The target is a polyketide cyclase/dehydrase/lipid transport protein from Naumannella halotolerans.

Target sequence: MTDTVTDRIERSIDIDAPAEVVYSLVSRPGWWINADEVDPEPDLRTDGQLSTLRHPVWGEFEIRTVDQRPPAYIAFRWSSEPLSAVGADAETTLVEFFIEPIGVGVQLRVVESGFSALTKSADRITSHVEENTSGWESELAAARRYVLAAR

Starting minibinder sequence: MSIYELIEALERLVKNAQASPPENREKFIKIVKEDLPKAAGKNYEAVEELRRFLLEKLREQGEEGFLGDPGAGYRIYRRLKRTKRLVREQ

Every structure and outcome below was predicted by computer, and nothing was measured in the lab.

Round 1 made two swaps in the binder, A9K in helix 1 and G73R in helix 4. A9 had no lasting contact with the target, and G73 only grazed the target's W58. The design ranked better and became the baseline. R73 lay against target V57 and W58 and hydrogen-bonded to the V57 backbone, while K9 made no consistent contact. Giving position 73 a side chain probably helped cover this loop, and replacing glycine may have steadied the helix, though the two swaps were not tested apart.

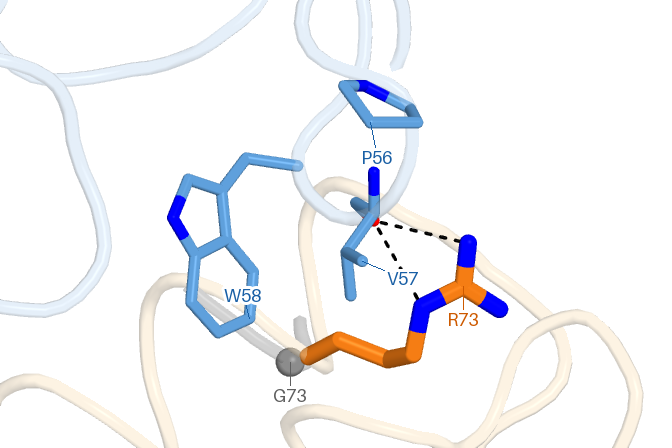
G73R beside target P56, V57 and W58, with the old side chain in gray, the new one in orange and target residues in blue. The close-ups each come from a single predicted structure, whose polar contacts are dashed; the text counts only contacts that most of the models share.

Round 2 combined Y74A and R79E in helix 4. Y74 had rested against the target's W58, F61 and P82, and R79 had formed a salt bridge with target E131. Predicted binding was far weaker, so the baseline stayed. The binder could no longer be placed reliably, leaving no new contacts to read. Alanine probably left a gap in a hydrophobic patch, and glutamate would have brought negative charge toward E131. Either could have contributed.

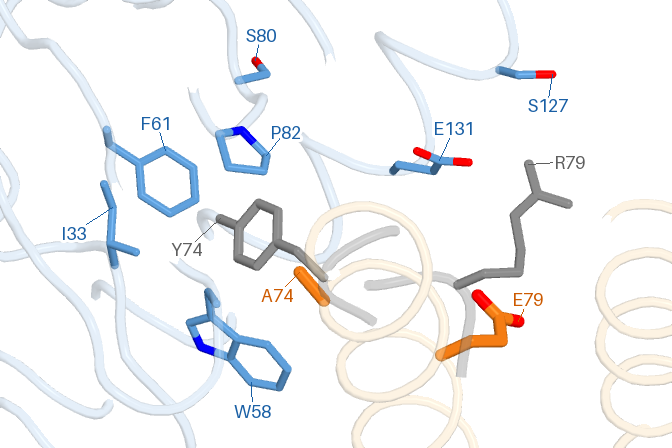
Y74A and R79E, with target W58, F61, P82 and E131.

Round 3 tried R85E, farther along helix 4, where the arginine had touched target S134 and paired with target E137. The ranking was essentially unchanged, and the swap was not kept. E85 now sat near the like-charged E137. That even a charge reversal was tolerated suggests this salt bridge added little, as is common where water screens the charges.

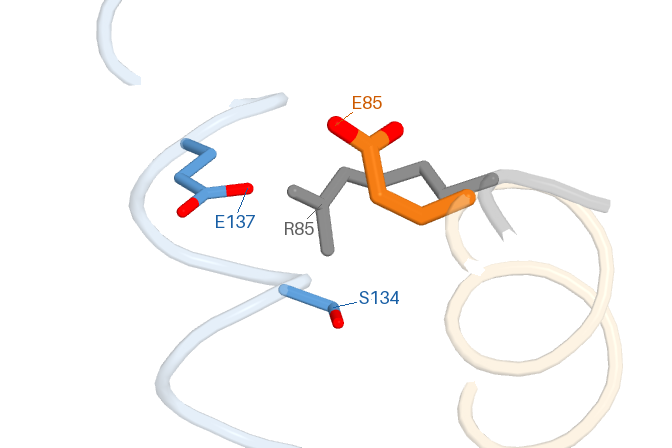
R85E near target S134 and E137.

In round 4, R79W replaced the arginine that paired with target E131. Predicted affinity stayed about level, and the baseline was retained. W79 lay against E131 and hydrogen-bonded to it. These contacts may have made up for the salt bridge, so a positive charge did not seem essential here.

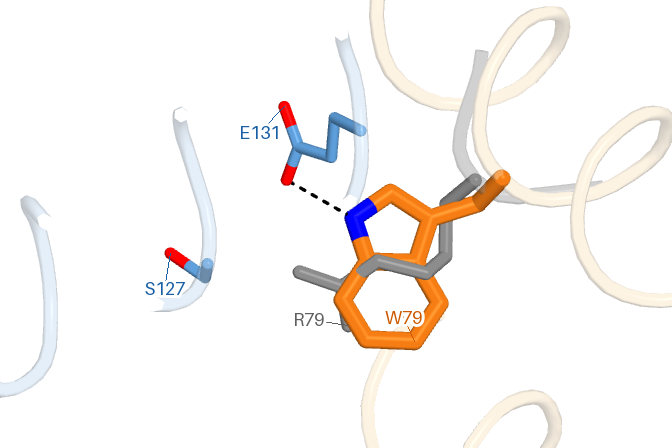
R79W beside target S127 and E131.

Round 5 introduced G71A in helix 4, where the glycine's backbone had hydrogen-bonded to target S84. Predicted binding grew stronger, and this design became the baseline. A71 nestled against the target's P82 and A85 in place of that hydrogen bond. Its methyl group probably filled a small nonpolar space, and alanine also favors a helix more than glycine does. As the only swap, it could take the credit.

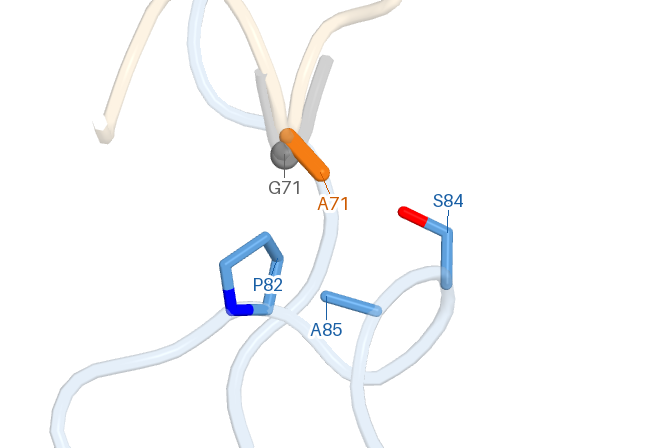
G71A with target P82, S84 and A85.

Round 6 turned to helix 1 with V14M and K15F. V14 had touched target W58, while K15 had lain against target A35 and W58 and formed a salt bridge with D36. The pair ranked far worse and was dropped. M14 made no lasting contact, and F15 touched target A35, V57 and W58 but could not pair with D36. Elsewhere, the binder's R73 lost its packing against W58. The bulkier side chains may have disturbed the fit around that tryptophan, although the blame could not be divided between them.

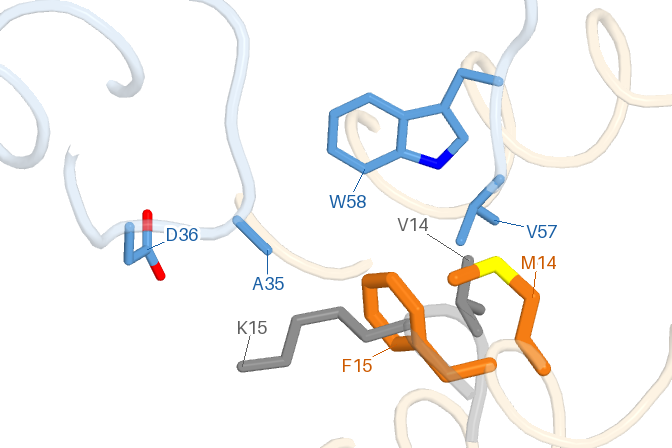
V14M and K15F near target A35, D36, V57 and W58.

Round 7 paired Y74W with R78H in helix 4. In the baseline, Y74 touched target W58 and F61. R78 hydrogen-bonded to the target's S80 backbone and lay along E131, forming a salt bridge with it. Predicted affinity was lower, and neither swap was kept. W74 additionally reached target I33, W78 and P82 and bonded to the S80 backbone, whereas H78 kept only its packing against E131. Histidine, shorter and mostly uncharged, may have been a poor substitute for arginine, or tryptophan may have crowded the patch. A wider spread of contacts did not guarantee a better design.

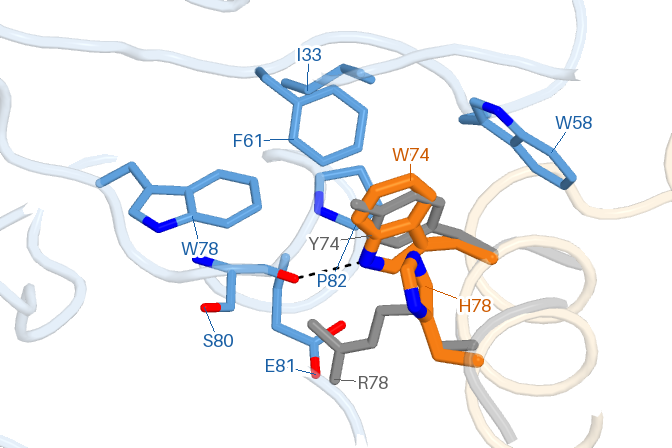
Y74W and R78H among target I33, W58, F61, W78, S80 and P82.

Round 8 made the helix 4 swaps P70F and R73L. Both old residues had rested on target W58, and R73 had also touched V57 and bonded to its backbone. Predicted binding fell sharply, leaving the baseline in place. F70 only skimmed the target's V57, W58, P82 and S84, and L73 hardly reached W58. The pair seemed to have loosened the fit against this loop, suggesting that shape mattered more than added hydrophobicity.

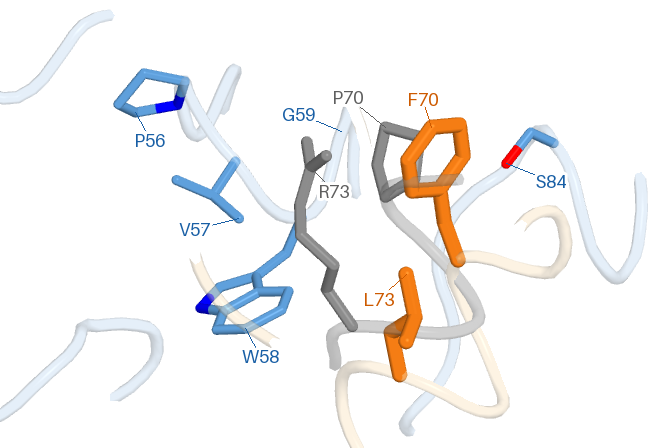
P70F and R73L near target V57, W58 and S84.

Round 9 tested R78K and R82V, both in helix 4. R78 had bonded to the target's S80 backbone and paired with E131, while R82 had lain against target E130 and E131 and paired with E130. The design ranked better and took over as the baseline. K78 kept the S80 bond and the packing against E131, and hydrogen-bonded to target N132. V82 still touched both glutamates. Neither retained its salt bridge, but the binder's R79 gained one with E130. Slimmer side chains may have eased crowding in this arginine-rich stretch, though neither swap was tested alone.

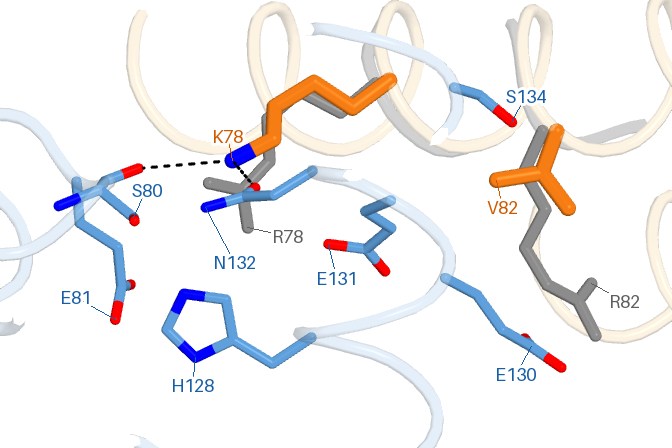
R78K and R82V with target S80, E130, E131 and N132.

Round 10 combined Y74F and R85K. Y74 had touched target W58 and F61, and R85 had contacted target S134 and paired with E137, close to the like-charged R11. There was no appreciable change in ranking, so the baseline stood. F74 kept the same aromatic partners. K85 preserved the salt bridge and hydrogen-bonded to target S138 and the S134 backbone. Both conservative swaps apparently did much the same job as the originals.

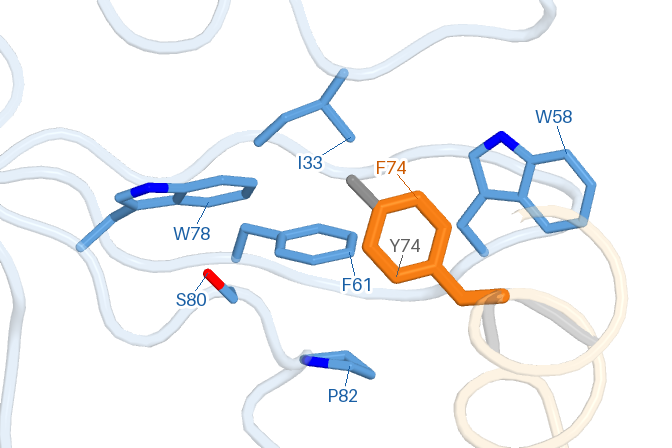
Y74F among target W58, F61 and P82.

Round 11 brought Q18R in helix 1 together with A71L in helix 4. Q18 had only brushed target V57, and A71 had sat against target P82. Predicted binding was weaker, and the pair was discarded. R18 touched target P56 and L71 touched P82 and A85, while the binder's R75 traded its contacts with target E131 for a salt bridge with E81. Leucine may have been too large for the space that suited alanine, nudging the helix, but an effect of Q18R could not be excluded.

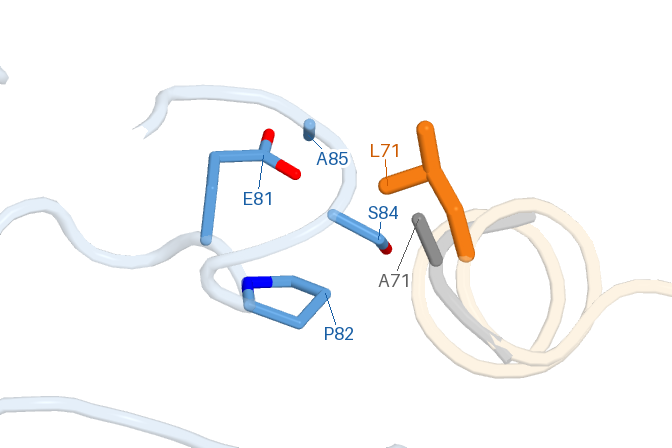
A71L near target E81, P82, S84 and A85.

Round 12 tried R75H in helix 4. R75 had lain against target E131 and formed a salt bridge with it, but was also near the positive target residue R124. The design ranked about level with the baseline and was not adopted. H75 hydrogen-bonded to E131. Losing an attraction and a repulsion together may have left the balance unchanged.

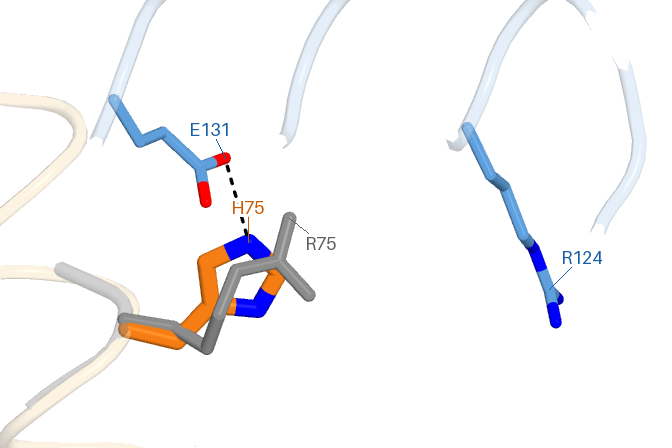
R75H with target R124 and E131.

Round 13 made R73S and R88M in helix 4. R73 had covered target V57 and W58 and bonded to the V57 backbone, and R88 had paired with target E137. Predicted affinity hardly moved, and the baseline was kept. S73 still touched W58, while M88 had no persistent contact. Neither the V57 bond nor this salt bridge seemed essential. Any benefit at position 73 in round 1 may therefore have come from contact with W58 or from losing the glycine.

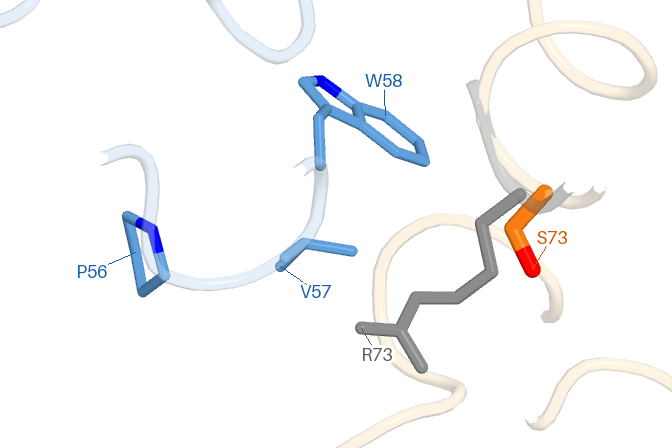
R73S beside target P56, V57 and W58.

Round 14 tested Y74F alone, at the tyrosine lying against target W58 and F61. The ranking held steady, and the tyrosine stayed. F74 touched the same residues, which suggests that the ring did the work and the hydroxyl was dispensable.

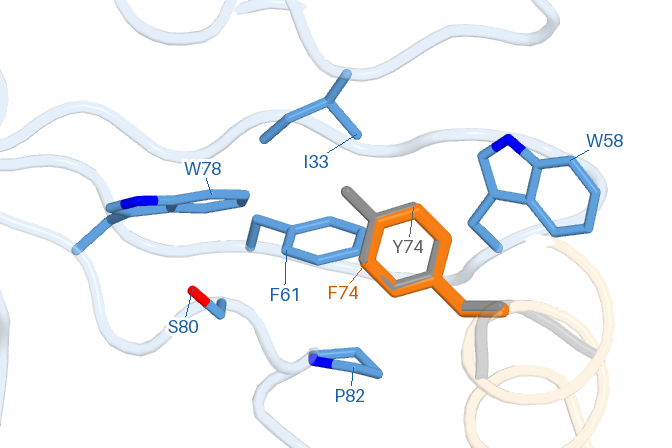
Y74F with target I33, W58, F61 and P82.

Round 15 tried R85N, replacing the arginine that touched target S134 and paired with E137 near R11. Predicted binding was much the same, and the swap was not carried forward. N85 hydrogen-bonded to S134. Having accepted positive, negative and neutral side chains, this position appeared to be a permissive part of the interface.

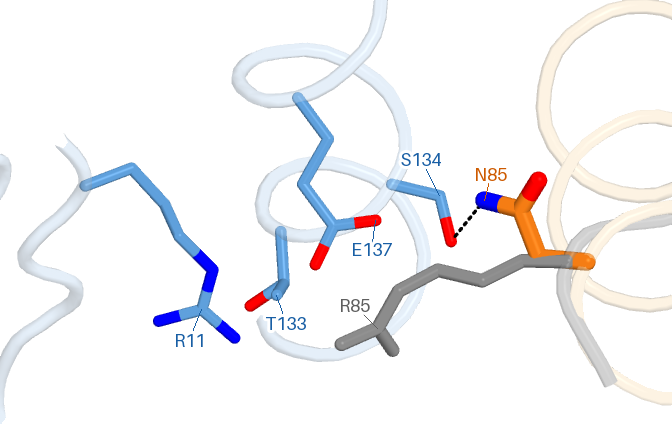
R85N near target R11, S134 and E137.

The best design overall was the baseline set in round 9, carrying A9K, G71A, G73R, R78K and R82V. It ranked far better than the starting binder, and its interface was predicted with confidence.

Final sequence: MSIYELIEKLERLVKNAQASPPENREKFIKIVKEDLPKAAGKNYEAVEELRRFLLEKLREQGEEGFLGDPAARYRIYKRLKVTKRLVREQ

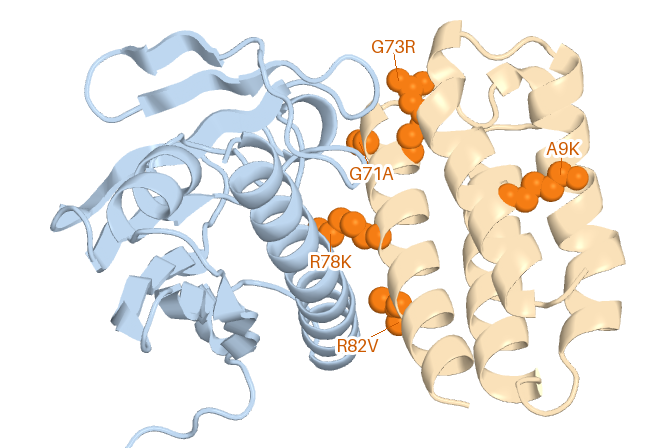
The final complex, with the target in pale blue, the binder in pale orange and the side chains that differ from the start as orange spheres.

For this target, the predictions favored a close fit around its W58, made by the binder's V14, K15, P70, R73, Y74 and Y77. Position 74 suited a tyrosine or phenylalanine ring against target W58 and F61, and position 73 accepted arginine or serine. Alanine at binder position 71, against target P82, gave the only gain traced to a single swap. Along the target's acidic helix, the favored combination was lysine at 78, reaching target N132 and the S80 backbone, with a compact valine at 82 against E130 and E131. Binder positions 75, 79, 85 and 88 each gave up a salt bridge at little predicted cost.

The predictions argued against bulkier residues at binder positions 14 and 15, phenylalanine at 70 with leucine at 73, and above all for caution in pairing the loss of the ring at 74 with a negative charge at 79, which left no reliable binding pose. Tryptophan at 74 with histidine at 78, and leucine at 71 with arginine at 18, were also disfavored, though less severely. These warnings all came from paired swaps, so they apply most firmly to the combinations.